The binder covers a mostly helical patch on an HPt domain-containing protein from a Planctomycetota bacterium, where nonpolar and aromatic side chains lie among serines and charged residues. Every structure and every effect on binding described here comes from computation, not measurement.

Target sequence: MLPMNPSPEDSPDQDLSPLLSERLGMESFKPLLASYVGSFIEQAEKIDLALEQANPIDLRTVVHQLKGTGGGYGYPELTRVAAICEQALVEAGPEGTRDKTVLAALHELRILMRRARAGLDQG

Starting binder, a 72-residue minibinder: SEEERLRRELEELLAEHRKLLKRVEKNPAFSESQKEIARNHEIAAKSMLEKGEPITPILIAMFRGHNEMLEQ

In silico complex, binder last:
Amino acid sequence: MLPMNPSPEDSPDQDLSPLLSERLGMESFKPLLASYVGSFIEQAEKIDLALEQANPIDLRTVVHQLKGTGGGYGYPELTRVAAICEQALVEAGPEGTRDKTVLAALHELRILMRRARAGLDQG
Amino acid sequence: SEEERLRRELEELLAEHRKLLKRVEKNPAFSESQKEIARNHEIAAKSMLEKGEPITPILIAMFRGHNEMLEQ
């Protein structure tokens, strides 16, 4: 459960400010960006399932897709953090879902995905 | 001109995309989110061409990369 307006006492200090796509200035791209960011709900569910099942192969599949797509849709930080996560998964091998670097990068990916959604909802 | 060349290239990528989209829509390996994104790539390309918006090499690379991803 993620509160919309977390208080400092109840949550980690994290940047929830909107993240605007570099492509957002073109009207032709708005529906495309909306569908891409809308897919983040599905991607987050896949990450959660892969972690629950201790399945680093499925986890890498999702992270690889975020790495490959983020920059093109105007979210270069998503690609950067996903690349860190994917490399850590490769290095950790079968125990990748428990690797501390992987988990830290996933935390950052979830923040970026939530910020991207806020950028489309709030501007 | 460079603008005319890039416009023709986007038109070619769009024509290719239309064929890819037919296969993507029928393929259950693609999620509904992936299908919606593919539909919106086609809408974006059509809108750019219709509105006469600037077509740059960076945007061409984006559309080409998307088509290549769908071919996988």

The patch runs from the target's loop residues R23 and M26, along a helix from S28 to E42, and across to G72 and Y73. Edits are always made in the binder, and each candidate is compared with the running best, initially the starting design.

What does M48K do, replacing a helix 2 methionine that rests against target M26 and F29?

Prediction: A large loss. The model finds no reliable way to place the binder, probably because a charged lysine tip suits these nonpolar neighbours poorly.

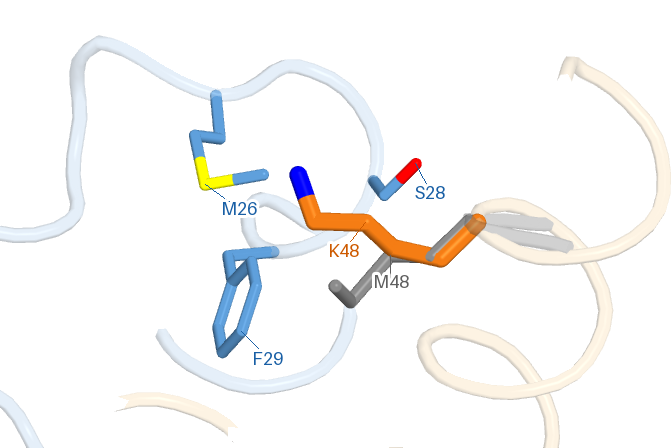
M48K is overlaid on the earlier pose near target M26, S28 and F29, with the old side chain gray, the new one orange and target residues blue. These views use one predicted model apiece and draw its polar contacts as dashes; the discussion ignores those that don't recur across predictions.

How does E36R/I58D fare, when E36 in helix 2 lies against target S35 and I58 in helix 3 only grazes target R23?

Prediction: It comes out ahead and becomes the running best. R36 still meets S35, D58 forms a salt bridge with R23, and binder M62 gains contact with R23. The charge pairing is a plausible cause, though the edits are not tested separately.

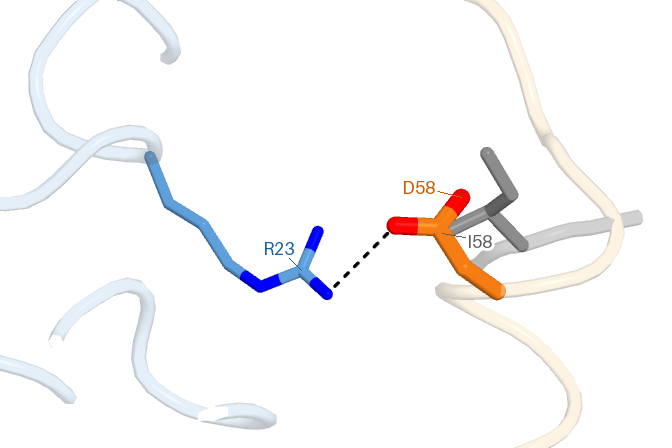
I58D is shown beside target R23.

What follows from I37V, which shortens a helix 2 side chain touching target S35 and Y36?

Prediction: The candidate is far less likely to bind, by the model, and has no dependable pose. Valine is only one carbon smaller, so the fit here may be exacting.

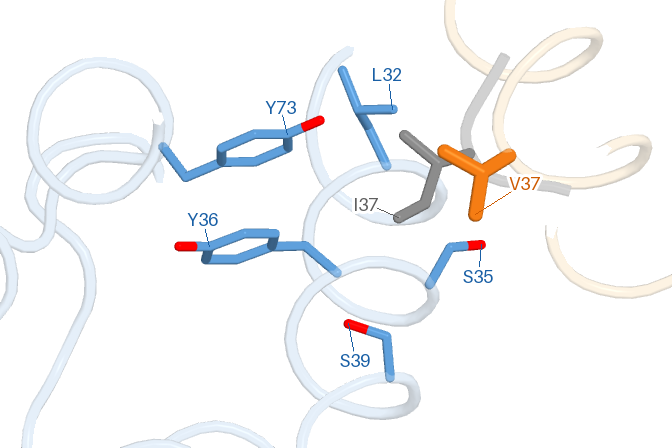
I37V is shown among target L32, S35, Y36, S39 and Y73.

What about E53V/D58F? Loop residue E53 touches target M26 and hydrogen-bonds to target S28, while D58 pairs with target R23.

Prediction: This falls far behind, with the binder's placement uncertain. Neither nonpolar replacement can make its predecessor's polar interaction, and either or both could be responsible.

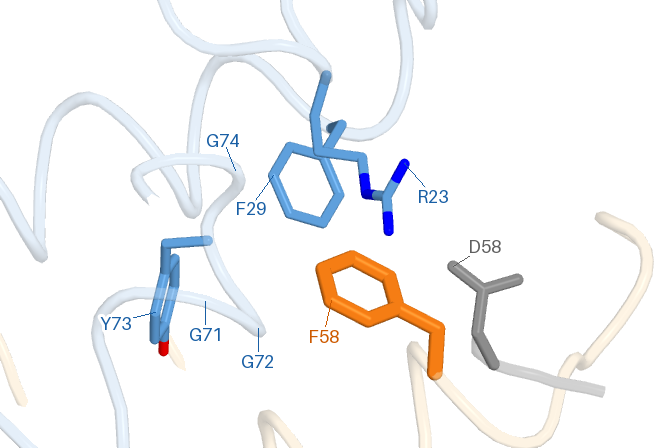
D58F is shown with target R23, F29, G72 and Y73.

Where does N40L lead? In helix 2, N40 touches target P31 and L32 and hydrogen-bonds to the P31 backbone and to S35.

Prediction: To a large loss. Leucine keeps the contacts with P31 and L32 but cannot supply the hydrogen bonds. Binder R36 also loses target S35, I37 loses Y36, and M62 trades R23 for Y73. The asparagine's amide may help seat this helix.

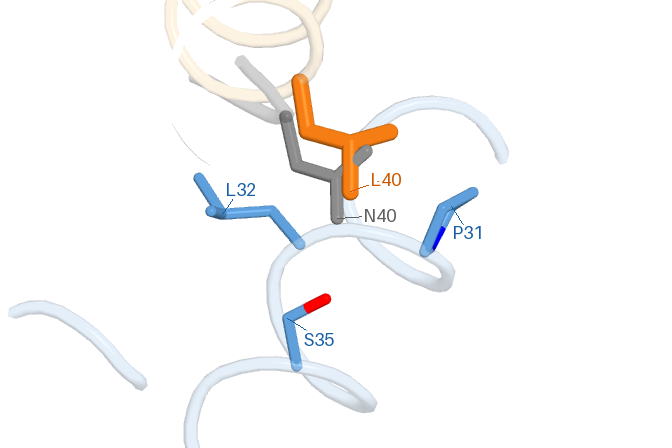
N40L is shown against target P31, L32 and S35.

What happens with E53I alone, at the glutamate that contacts target M26 and bonds to S28?

Prediction: It comes out far behind, without a trustworthy pose. Isoleucine might suit the methionine, but that apparently cannot replace a hydrogen bond to the serine.

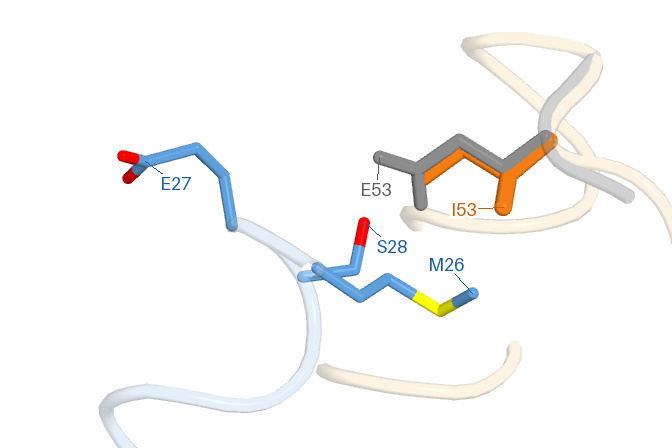
E53I is overlaid on the earlier pose near target M26, E27 and S28.

How does R36K/I37L compare, given that R36 meets target S35 and I37 meets target S35 and Y36?

Prediction: The pair is less likely to bind, by the model. Both residues keep those partners, L37 also reaches target Y73, and binder A44 meets target L32. However, binder M62 loses R23 and F63 loses F29, so a change of shape on helix 2 may disturb helix 3.

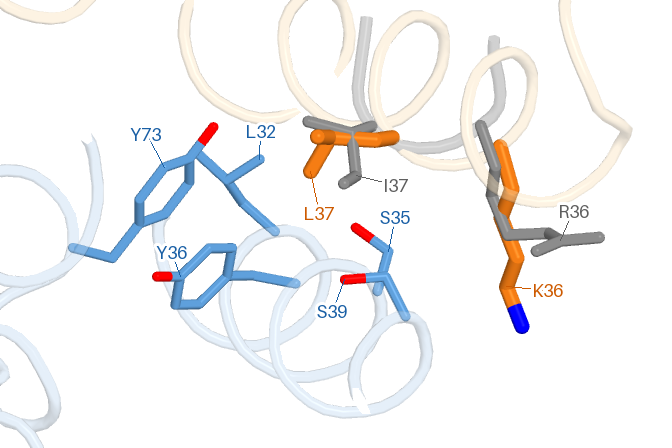
R36K/I37L is shown with target L32, S35, Y36, S39 and Y73.

What does A44L bring to a helix 2 position where alanine just brushes target S28 and L32?

Prediction: A gain, and the edit is carried forward. Leucine settles against target S28 and F29, probably filling space that alanine leaves empty. Binder S31 regains a hydrogen bond to target E42, while S47 loses its hold on S28 and M48 loses F29.

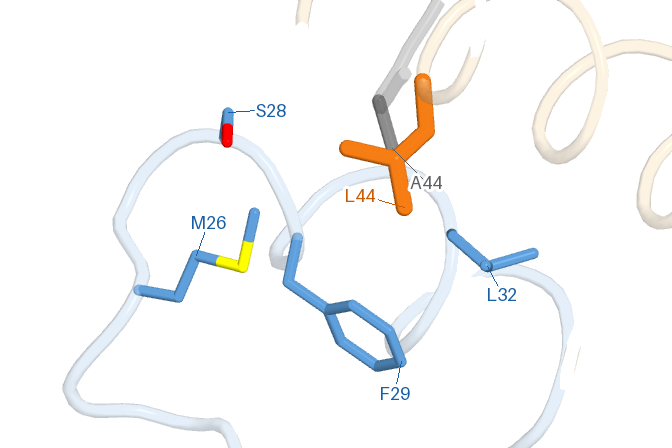
A44L is shown among target M26, S28, F29 and L32.

What comes of E53S, which puts a small polar residue in place of the glutamate bonded to target S28?

Prediction: The candidate trails by a wide margin. Serine makes no lasting target contact, and binder N40 loses its bond to the P31 backbone. Polarity seems insufficient without glutamate's reach or charge.

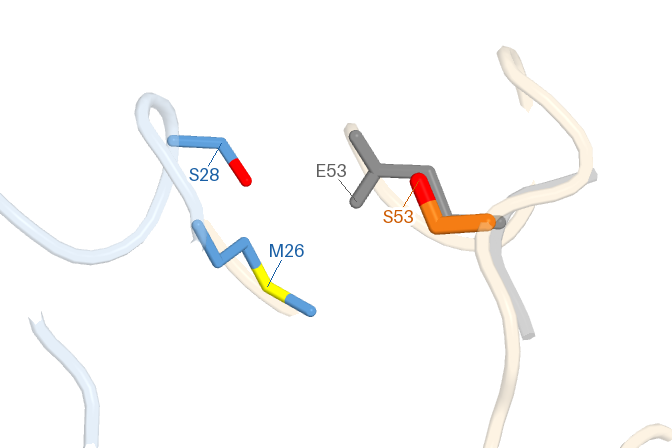
E53S is shown near target M26 and S28.

What is the effect of R36F, where arginine now makes only glancing contact with target S35?

Prediction: A large loss, with no convincing placement of the binder. So light a contact does not explain this result.

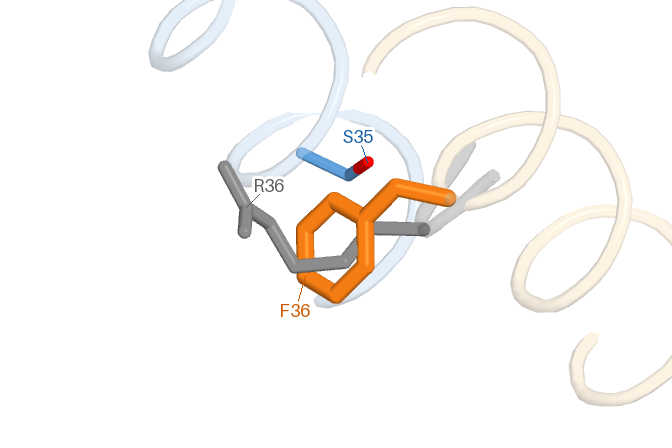
R36F is shown beside target S35.

And E53R, which reverses the charge of the residue bonded to target S28?

Prediction: Binding is far less likely, by the model, and the pose is unresolved. Arginine is long and polar, so the position appears to need glutamate's particular shape or negative charge.

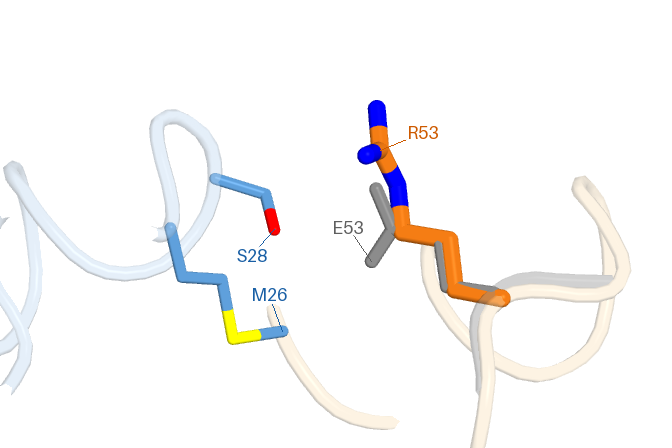
E53R is overlaid on the earlier pose near target M26 and S28.

How does M62F fare in helix 3, where methionine now touches target F29, L32 and G72?

Prediction: It comes out ahead and joins the running best. Phenylalanine keeps those contacts and adds target Y73, although binder L59 loses contact with R23. A flat, nonpolar ring probably fits well between the target's aromatic residues and against its glycine.

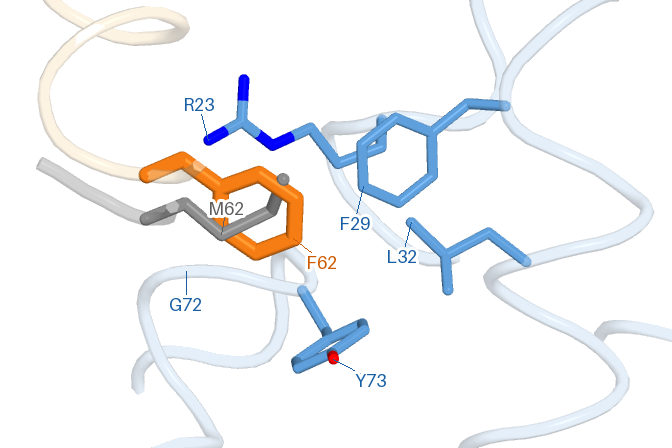
M62F is shown with target R23, F29, L32, G72 and Y73.

What does F62W do to the ring that sits among target F29, L32, G72 and Y73?

Prediction: It brings a large loss, and the model cannot settle on a pose. Tryptophan's double ring may be too big for the space.

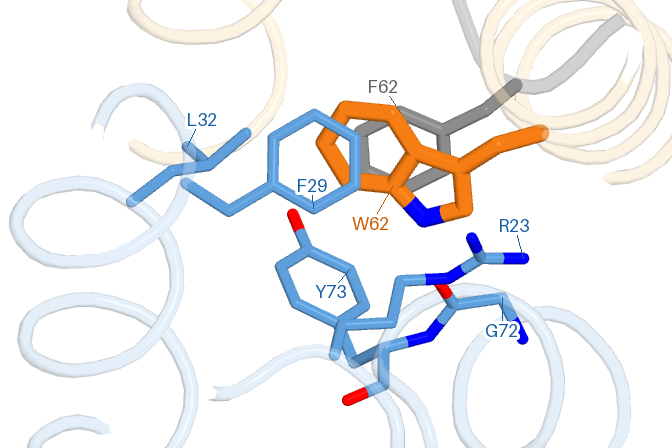
F62W is shown with target R23, F29, L32, G72 and Y73.

What about L59F/F62Y in helix 3, where L59 touches target M26 and F62 meets target F29, L32, G72 and Y73?

Prediction: This comes out far behind, and the binder shifts. F59 now meets target G72, while Y62 meets G71, G72 and T79. Binder E53 and M69 gain contacts with target M26 and H64, respectively, but S31, S33 and I37 lose E42, S39 and S35. Extra bulk at 59, the hydroxyl at 62, or both may force the move.

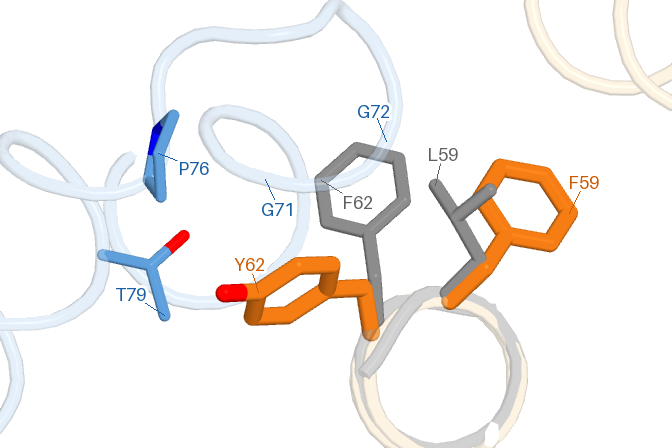
L59F/F62Y is shown near target G71, G72, P76 and T79, with the old binder overlaid on the new pose.

Where does N40K/L44K land, when N40 touches target L32 and bonds to S35, and L44 lies against target S28 and F29?

Prediction: Far behind, with no reliable pose. Lysines would be hard to bury against this uncharged stretch, though their separate effects are unknown.

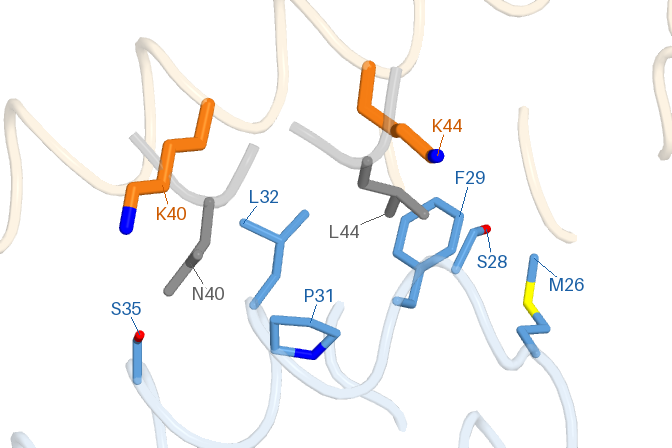
N40K/L44K is shown with target S28, F29, L32 and S35.

How does S31Y/N40F do? Loop residue S31 hydrogen-bonds to target E42, and N40 contacts target L32 and bonds to S35.

Prediction: It is less likely to bind, by the model. Y31 rests against target K46, and F40 against P31, L32 and S35. The new packing seems not to repay the lost hydrogen bonds, but neither edit is isolated.

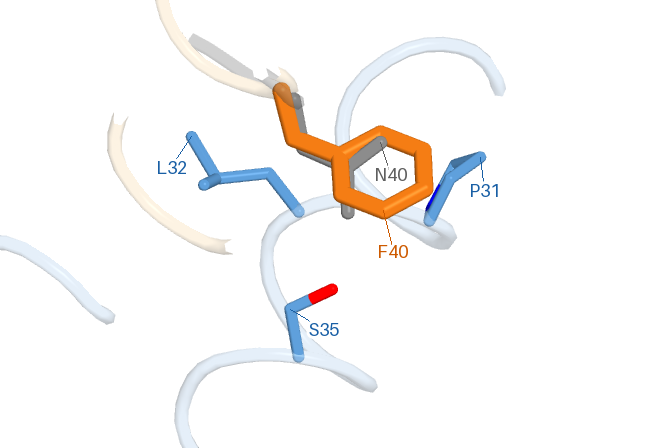
N40F is shown against target P31, L32 and S35.

What does R36L change, at the arginine lying against target S35?

Prediction: The candidate comes out about level, and the running best stays. Leucine also touches S35, which suggests that a positive charge is unnecessary here.

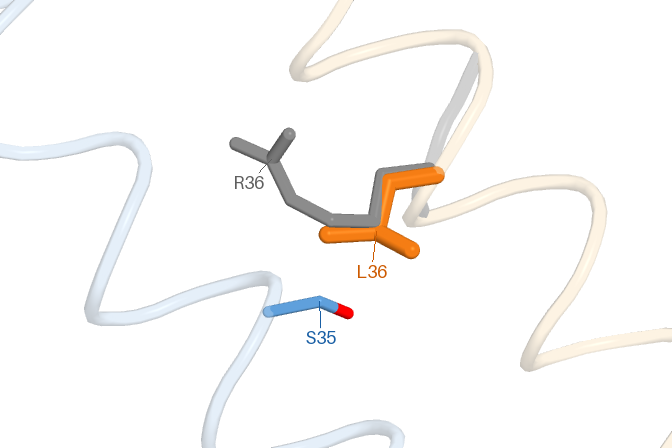
R36L is shown beside target S35.

The best design overall carries E36R/A44L/I58D/M62F. By the model, it is far more likely to bind than the starting design, and its predicted interface is confident.

Final sequence: SEEERLRRELEELLAEHRKLLKRVEKNPAFSESQKRIARNHEILAKSMLEKGEPITPDLIAFFRGHNEMLEQ

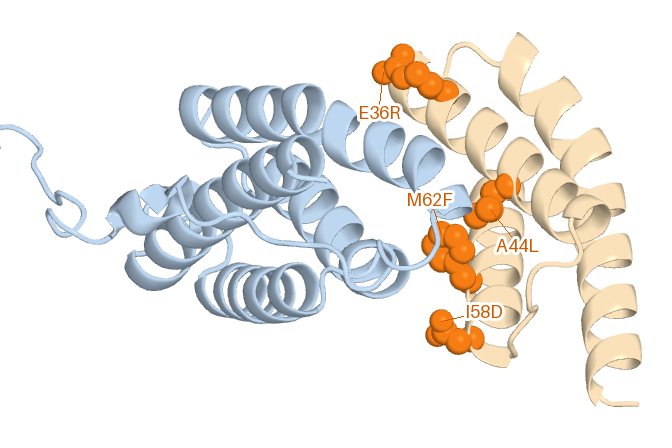
The final complex is shown with the target pale blue, the binder pale orange and side chains that differ from the start as orange spheres.

For this target, the predictions favor a closely fitted nonpolar centre. Binder position 44 does well with leucine against target S28 and F29, and position 62 with phenylalanine among target F29, L32, G72 and Y73. Binder M48 and L59 cover target M26, and isoleucine is the preferred residue tried at 37, against target S35 and Y36.

Around that centre, they favor specific polar partners: binder E53 for target S28, N40 for S35 and, with evidence only from paired edits, D58 for R23 and S31 for E42. Binder H41 also bonds to target Y73, but is never varied. Position 36 accepts arginine or leucine, while phenylalanine there brings a large predicted loss.

The changes to avoid, by these predictions, are putting lysine into the nonpolar centre, shortening I37, enlarging the ring at 62, and giving up the hydrogen-bonding side chains at 40 and 53.